The target is the bacterial toxin HigB-1: MIESFACKRTQRLFEGAGCSNSFRAFRRQAERKLQLLDSATTLDFLRSPPGNRLEALRGDRQGQYSIRINDQWRICFRFENGAAFDVEIVDYH

The starting antibody Fv, numbered sequentially along its heavy (H:) and light (L:) chains, with unprefixed residues belonging to the target: VH: QVQLQQSGPRLVRPSQTLSLTCAISGDLIDSLLVEWSWIRQSPSRGLEWLGRTDVGIRWDNDYAVSVKSRITVNPDTSRNQFTLQLNSVTPEDTALYYCARKNDNDPDSDIWGQGTLVTVSS VL: QSALTQPASVSGSPGQSITISCTGTSSDVKGLYYLSWYQQHPDKAPKVLLYEVKQRPSGVSSRFSGSKSGNTASLTISGLQAEDQADYHCSSVDSDGLWVFGGGTKLTVL

Predicted structure:
């Protein structure tokens, strides 16, 4: 379950309140990945499908995880007690 | 292993409705992150996506503009199958029809049915 | 509506490398994030060769590689073999999330 967002554009997309121009090219894929994240109760759930490329992040995002939207864009989040926090679509090129 | 088995008539008369069925085994029609599509292929137009259903998350259908006024894709969760209805067919609808399962990030789940050649003629 | 443009045909000799292009005209198709390549032998359903431009499914030979530059994606087949003679289709997703196909390319192995 998603409990919080770090990004208003990501929150609006998840809630169906609009899509920013920067997300338009991958809107449907991002929406589907956010819905998958909302359904997750464990991190292992997010390893499937393998194209998610679930990854523990380092550096400025240490303590976070990401799942892949495409080669350039990922969803970053913290995951604790079966819930996702600080959810954000991030440009990762 | 996921398999898609197509069934339906191979000959349809002009002005009638083309109806095809795609039965799903090894997966559920309401699986998350999966789209269920109909595609056709003809010598004059090549591969042509017709429409899809997505019953796992949003319960939405999308259709190609070229057929949107004549097409319906119907999911059937109780029978674990989905159908194509294409109304008011003409000889230009003669084609090889495929159903397909698509998952955007897992191409090993990109599964096509065997194909059904449908001829529209009087 | 966006379109994907492919050459109608290409040819090559065994052992050569060949490239098939796929060019998009819309911003979502020009970005090509979800471009796929399919191989289709006569009387068979299309089979995915590459997805997301360059990713190979399990079981697909490394002789098949993909790239993109600007609004054009390329499928390269190295070490061309007789069984590579087939039709090749590109596909992508347009800005409304609708699946689109290119016109197809017939590869002849001479």
């Amino acid at each position: 379950m998603i409990e919080s967002f770090a990004c208003k554009r990501t929150q609006r997309l998840f809630e169906g309140a609009g899509c920013s121009n920067s997300f338009r090219a991958f809107r449907r894929q991002a929406e589907r990945k956010l819905q998958l994240l909302d359904s997750a109760t464990t991190l292992d759930f997010l390893r499937s499908p393998p194209g998610n490329r679930l990854e523990a992040l380092r550096g400025d995002r240490q303590g976070q995880y990401s799942i892949r939207i495409n080669d350039q864009w990922r969803i970053c989040f913290r995951f604790e007690n079966g819930a996702a926090f600080d959810v954000e679509i991030v440009d990762y090129h | 292993q996921v398999q898609l088995q197509q069934s339906g008539p191979r000959l349809v008369r002009p002005s009638q409705t083309l109806s095809l069925t795609c039965a799903i085994s090894g997966d559920l029609i309401d699986s998350l992150l999966v789209e269920w599509s109909w595609i056709r292929q003809s010598p004059s137009r090549g591969l042509e996506w017709l429409g899809r259903t997505d019953v796992g998350i949003r319960w939405d259908n999308d259709y190609a503009v070229s057929v949107k006024s004549r097409i319906t894709v119907n999911p059937d969760t109780s029978r674990n199958q989905f159908t194509l209805q294409l109304n008011s067919v003409t000889p230009e609808d003669t084609a090889l029809y495929y159903c397909a399962r698509k998952n955007d990030n897992d191409p090993d789940s990109d599964i096509w049915g065997q194909g059904t050649l449908v001829t529209v003629s009087s | 509506q966006s379109a994907l443009t492919q050459p109608a045909s290409v040819s090559g000799s065994p052992g050569q490398s060949i490239t098939i292009s796929c060019t998009g005209t819309s911003s979502d198709v020009k970005g090509l994030y979800y471009l796929s390549w399919y191989q289709q032998h006569p009387d068979k359903a299309p089979k995915v060769l590459l997805y997301e431009v360059k990713q190979r499914p399990s079981g697909v030979s490394s002789r098949f590689s993909g790239s993109k530059s600007g609004n054009t994606a390329s499928l390269t087949i190295s070490g061309l073999q007789a069984e590579d003679q087939a039709d090749y289709h590109c596909s992508s997703v347009d800005s409304d999330g609708l699946w689109v196909f290119g016109g197809g390319t017939k590869l002849t192995v001479l």

All structures and binding effects described here are computed estimates that only experiments could confirm.

## Mutant 1: CDR-H1 and CDR-L1

With H:L33F + L:Y34Q, the modelled complex seems more loosely bound than the start. H:Leu33 originally rests against Arg32, Leu36 and Pro49, while L:Tyr34 touches Phe26, Gln29 and Asn70 and hydrogen-bonds to the Ile69 backbone. The mutant cannot be placed reliably, so its contacts are unknown and neither change can be blamed alone. Both are dropped.

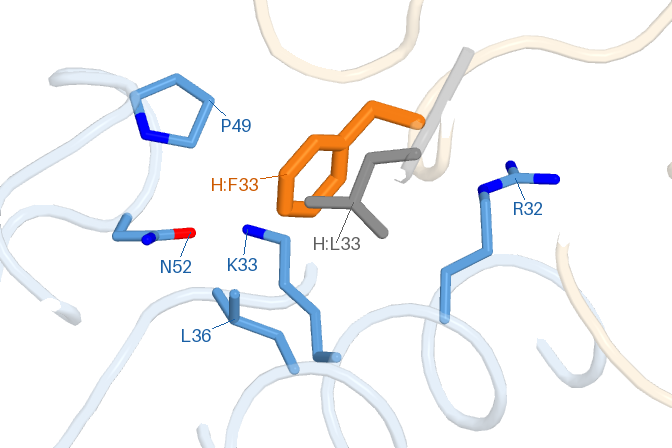
H:L33F near Arg32, Leu36 and Pro49, with the old side chain gray, the new one orange and target residues blue. These views use one predicted model apiece and draw its polar contacts as dashes; only those that persist from model to model count as bonds in the text.

## Mutant 2: CDR-L1

The L:G31N variant is predicted to keep about the starting affinity. The glycine has no lasting contact, whereas asparagine reaches Ala25 in a target loop. Meanwhile H:Ile57 leaves Gln35, perhaps offsetting that gain. The start remains the best design so far.

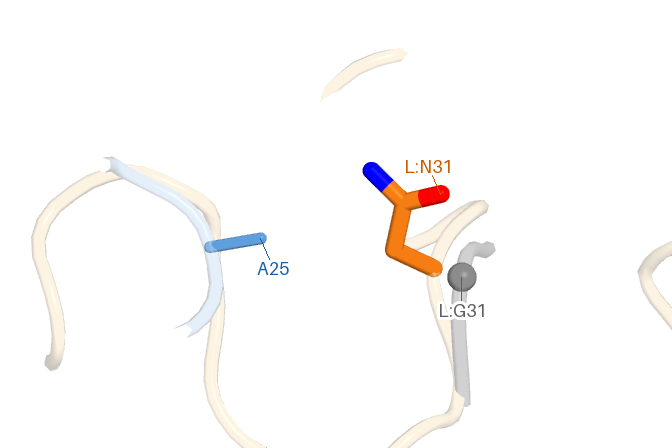
L:G31N beside Ala25.

## Mutant 3: CDR-H3

H:D106A in the binder is expected to leave affinity intact. Alanine replaces an unengaged carboxylate with a methyl group against Pro49, and neighboring H:Asn105 gains a hydrogen bond to Asn52. These additions bring no evident benefit, and the change is not kept.

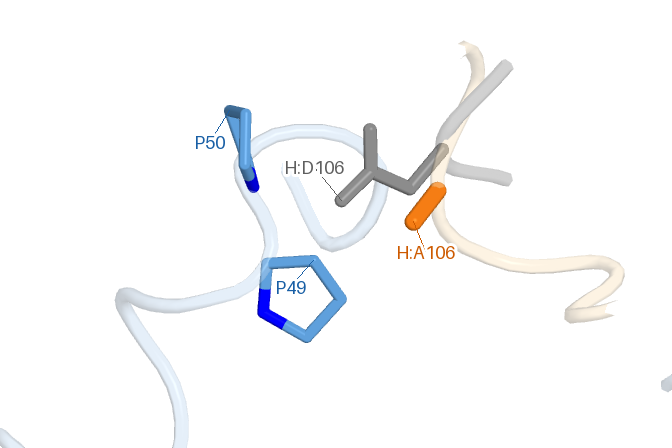
H:D106A with Pro49 and Pro50.

## Mutant 4: CDR-L2 and CDR-L3

The binder is altered by L:Q55Y + L:S95D, and its predicted grip tightens. L:Gln55 only grazes the loop residue Asp71, but tyrosine lies against it and forms a hydrogen bond, while L:Lys54 gains a salt bridge to the same aspartate. L:Asp95 meets Arg24 more fully than serine does. Together these gains apparently outweigh a lost salt bridge between H:Asp54 and Arg28. Both changes carry forward.

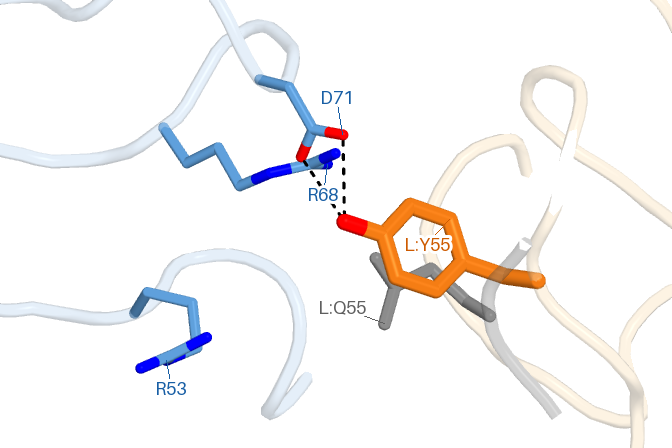
L:Q55Y with Arg53, Arg68 and Asp71.

## Mutant 5: CDR-L1

With L:Y33N + L:Y34Q, the computed complex seems about as tightly bound as the best design so far. L:Tyr33 nestles among Ala25, Phe26, Asn70, Gln72 and Trp73, hydrogen-bonding to the last two. Asparagine merely brushes Gln72, and L:Gln34 retains only a faint touch on Gln29. Salt bridges from H:Asp60 and L:Lys54 also disappear. The contacts do not explain why so much loss is tolerated. Neither change is kept.

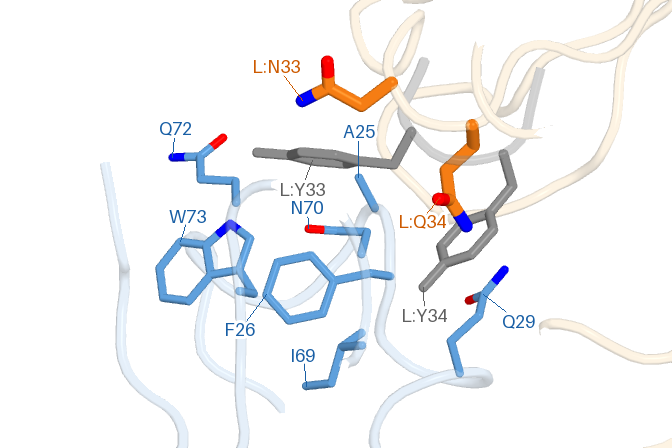
L:Y33N + L:Y34Q among Phe26, Gln29, Asn70, Gln72 and Trp73.

## Mutant 6: CDR-L1 and CDR-L3

The L:Y34F + L:D94P variant is predicted to lose a great deal of affinity. Phenylalanine lacks the hydroxyl that presumably bonds to the Ile69 backbone, though mutant 5 tolerates losing that bond. L:Asp94 hardly reaches Arg24, but proline could distort its loop. With no dependable structure, the cause stays uncertain, and the pair is discarded.

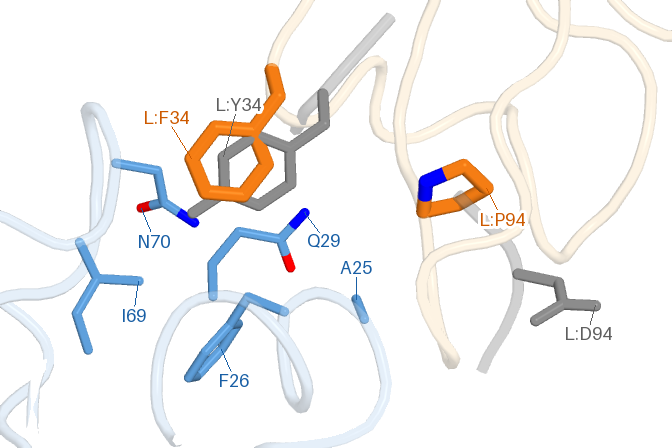
L:Y34F + L:D94P with Phe26, Gln29, Ile69 and Asn70.

## Mutant 7: CDR-L3

L:D95S is expected to leave affinity essentially unchanged. Restoring serine trades aspartate's packing against Arg24 for a hydrogen bond involving the backbone. Because this undoes half of mutant 4 at no clear cost, L:Q55Y probably supplies most of that improvement. The best design so far retains L:Asp95.

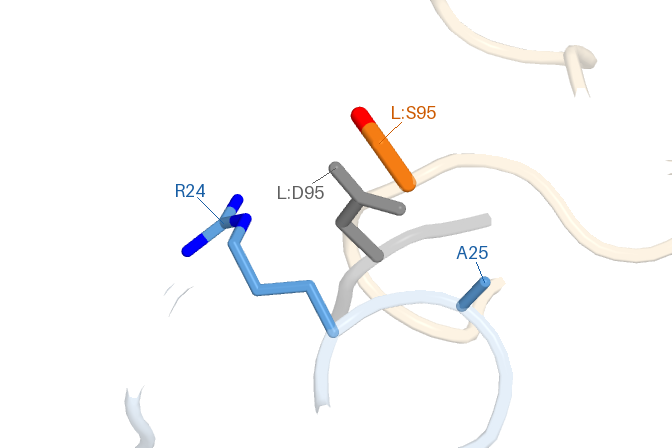
L:D95S beside Arg24 and Ala25.

## Mutant 8: CDR-L1

The binder receives L:Y33F + L:Y34H, and its computed grip loosens sharply. Both positions keep a ring but lose their hydroxyls, putting hydrogen bonds to Gln72, Trp73 and the Ile69 backbone at risk. Yet mutant 5 also lacks those hydroxyls. These rings may fit less easily than flexible amides, but no trustworthy structure emerges to test that idea. The tyrosines stay.

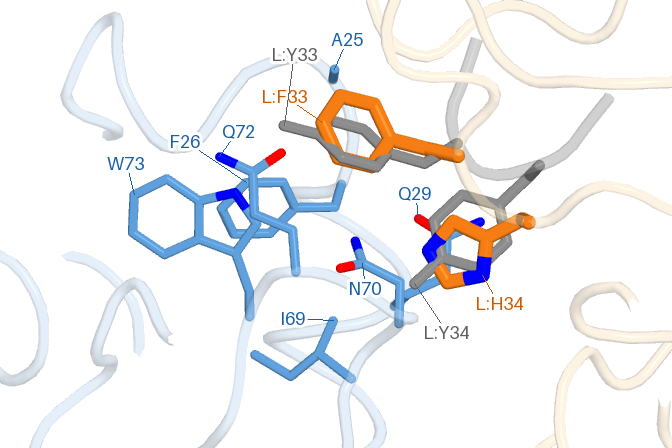
L:Y33F + L:Y34H with Phe26, Ile69, Gln72 and Trp73.

## Mutant 9: CDR-H2

With H:G56S, the modelled complex seems more tightly bound. Glycine makes no persistent contact, whereas serine leans on Arg32, and adjacent H:Ile57 now meets Arg28, one helical turn away. A small side chain may both fill space and steady the loop against this helix. The change joins the best design so far.

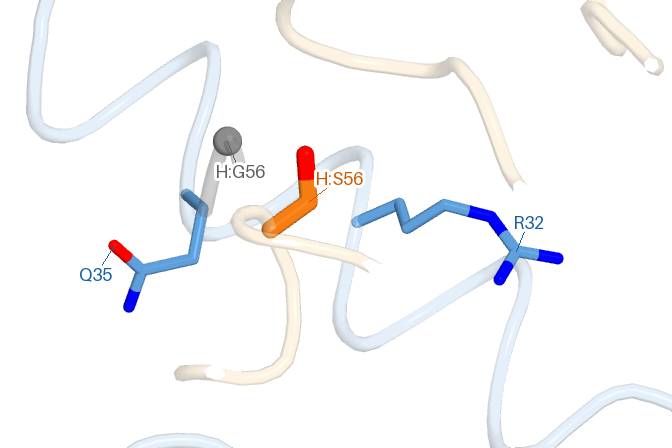
H:G56S near Arg32 and Gln35, with the old binder superimposed on the new pose.

## Mutant 10: CDR-H2 and CDR-L3

The H:R58Y + L:D95S variant is predicted to roughly match the affinity of the best design so far. Tyrosine covers Gln35, which arginine only skims, and L:Ser95 adds a hydrogen bond to Arg24. H:Glu35 and H:Asp54 gain salt bridges to Arg28, but H:Leu33 leaves Leu36 and H:Ser56 leaves Arg32. This looks like an even exchange, and neither change is adopted.

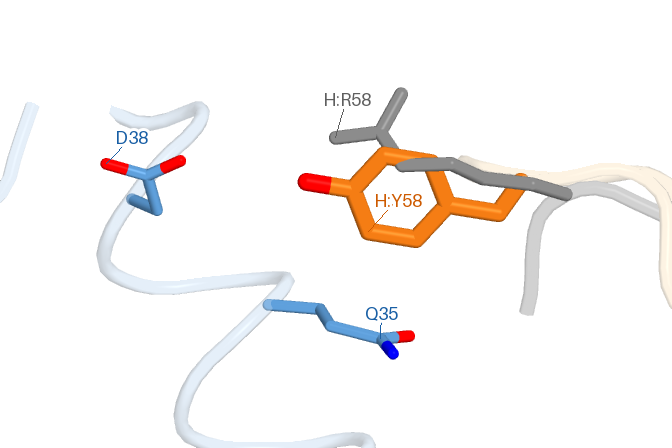
H:R58Y near Gln35 and Asp38, with the old binder overlaid on the new pose.

## Mutant 11: CDR-H1 and CDR-L3

H:L33F + L:W99V is expected to lower affinity greatly. H:Leu33 fits among Arg32, Lys33, Leu36 and Pro49, while phenylalanine touches only Gln35 and Leu36. Valine loses tryptophan's slight contact with Gln29, and the contacts gained in mutant 9 vanish.

Both mutants containing H:L33F fare poorly, suggesting that the ring suits this spot less well than leucine. Neither isolates it, however, and removing a large tryptophan could disturb the antibody itself. The pair is dropped.

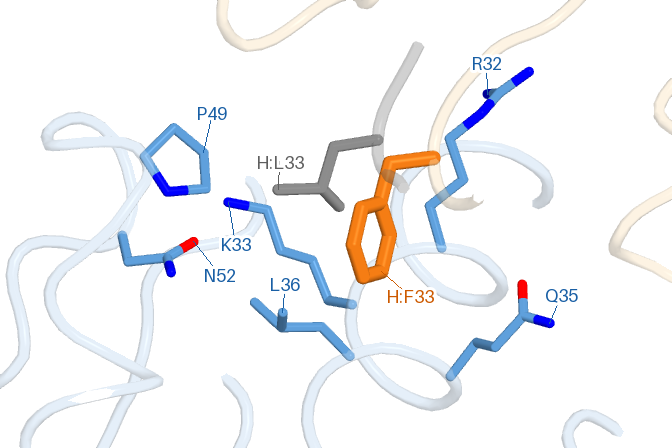
H:L33F with Arg32, Lys33, Gln35, Leu36 and Pro49.

## Mutant 12: CDR-H3 and CDR-L1

The binder is altered by H:D104Y + L:Y34Q, which loosens its predicted grip. H:Asp104 touches Gln29 and forms a salt bridge with Arg32. Tyrosine still lies against Arg32 but cannot balance its charge. L:Gln34 gives up hydrogen bonds to Ile69 and Asn70 and scarcely reaches Gln29. Since mutant 5 tolerates L:Y34Q, the missing salt bridge is a plausible cause, though the backgrounds differ. Neither change is kept.

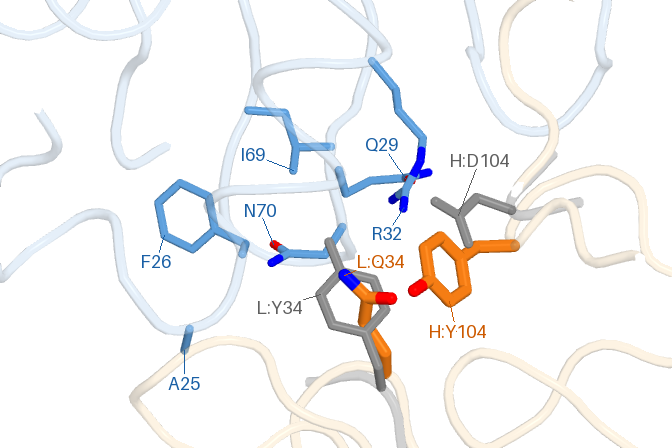
H:D104Y + L:Y34Q with Gln29, Arg32, Ile69 and Asn70.

## Mutant 13: CDR-L3

With L:D94V, the computed complex seems more tightly bound. Aspartate only grazes Arg24, and valine has no stable target contact, so the benefit appears indirect. L:Asp95 now forms a salt bridge with Arg24, L:Asp96 makes a backbone-to-backbone hydrogen bond with it, and L:Tyr33 meets Phe26. Removing one of three consecutive negative charges may help the loop present the other two, with valine allowing a backbone shape that proline might not. The change carries forward.

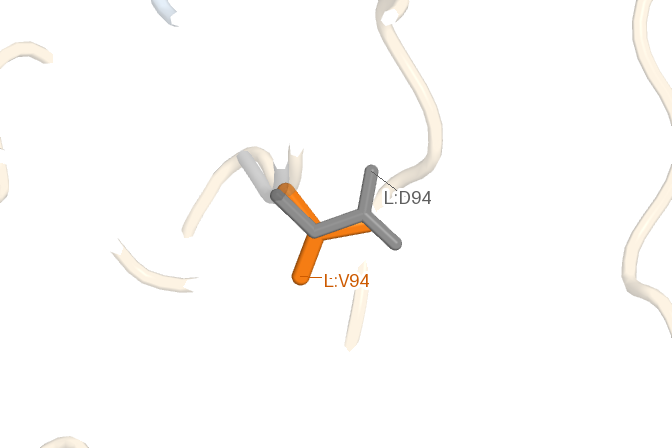
L:D94V, with no target residue near enough to show.

## Mutant 14: CDR-H2

The H:R52D + H:I57Y variant is predicted to lose affinity. H:Arg52 sits near the like charges of Arg28 and Arg32, yet aspartate pairs with neither. H:Tyr57 preserves isoleucine's contact with Arg32 and adds packing and a hydrogen bond at Glu31. However, H:Leu32 and H:Leu33 both leave Leu36, and H:Asp54 stops packing against Arg32. The poorer fit may outweigh any relief of repulsion, and the pair is discarded.

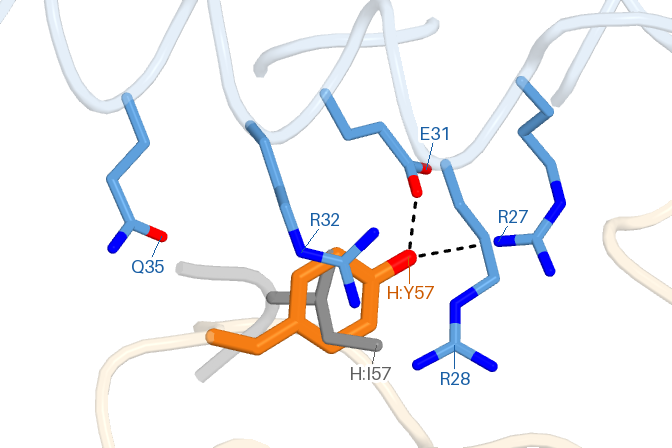
H:I57Y with Arg28, Glu31 and Arg32.

## Mutant 15: CDR-H1

H:L32K in the binder is expected to lower affinity. Leucine touches only Leu36, while lysine also reaches Phe45, Ser48 and Pro49, hydrogen-bonding to Phe45 and Ser48. Placing a charge on this largely nonpolar patch may cost more than those bonds repay. Packing is also lost between H:Asp54 and Arg32 and between H:Asp104 and Gln29. Leucine stays.

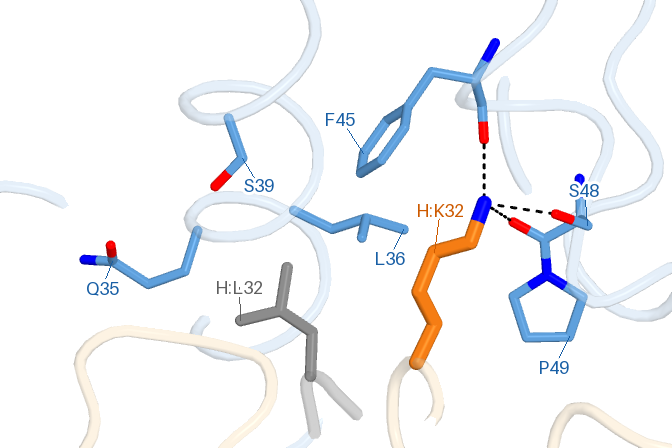
H:L32K with Leu36, Phe45, Ser48 and Pro49.

## What the predictions favor

The best design overall carries H:G56S + L:Q55Y + L:D94V + L:S95D and is predicted to bind far better than the start, with a confidently modelled interface: VH: QVQLQQSGPRLVRPSQTLSLTCAISGDLIDSLLVEWSWIRQSPSRGLEWLGRTDVSIRWDNDYAVSVKSRITVNPDTSRNQFTLQLNSVTPEDTALYYCARKNDNDPDSDIWGQGTLVTVSS VL: QSALTQPASVSGSPGQSITISCTGTSSDVKGLYYLSWYQQHPDKAPKVLLYEVKYRPSGVSSRFSGSKSGNTASLTISGLQAEDQADYHCSSVVDDGLWVFGGGTKLTVL

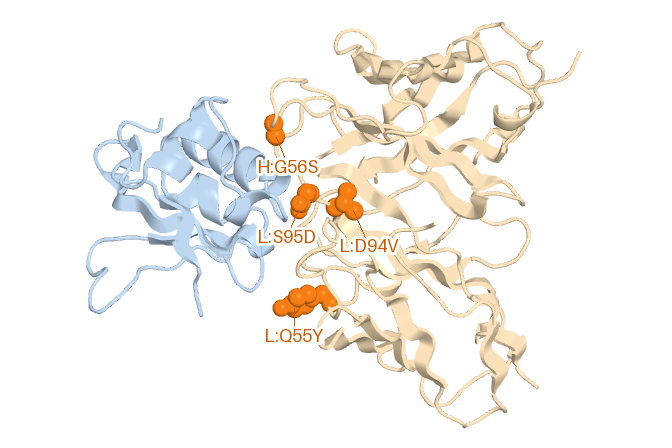
The final complex, with the target pale blue, the binder pale orange and side chains that differ from the start as orange spheres.

Along HigB-1's basic helix, the predictions favor acidic partners: H:Glu35, H:Asp54 and H:Asp104 for Arg32, and H:Asp62 for Arg28. They also favor serine over glycine at H:56, and leucines at H:32 and H:33 for the nonpolar patch around Leu36.

On the light chain, they favor L:Tyr55 and L:Lys54 against Asp71, and valine at L:94 beside the aspartates facing Arg24 and Arg27, although serine serves about equally at L:95 where tested. L:Tyr33 and L:Tyr34 supply broad packing and hydrogen bonds around Phe26 and Asn70, with a pair of amides the only tolerated replacement among those tried.

The predictions argue against lysine at H:32 and against the tested combinations that enlarge H:Leu33, remove the charge of H:Asp104, reverse that of H:Arg52, or put other rings at L:33 and L:34. Added contacts appear most useful when the existing fit around Arg32 and Leu36 survives.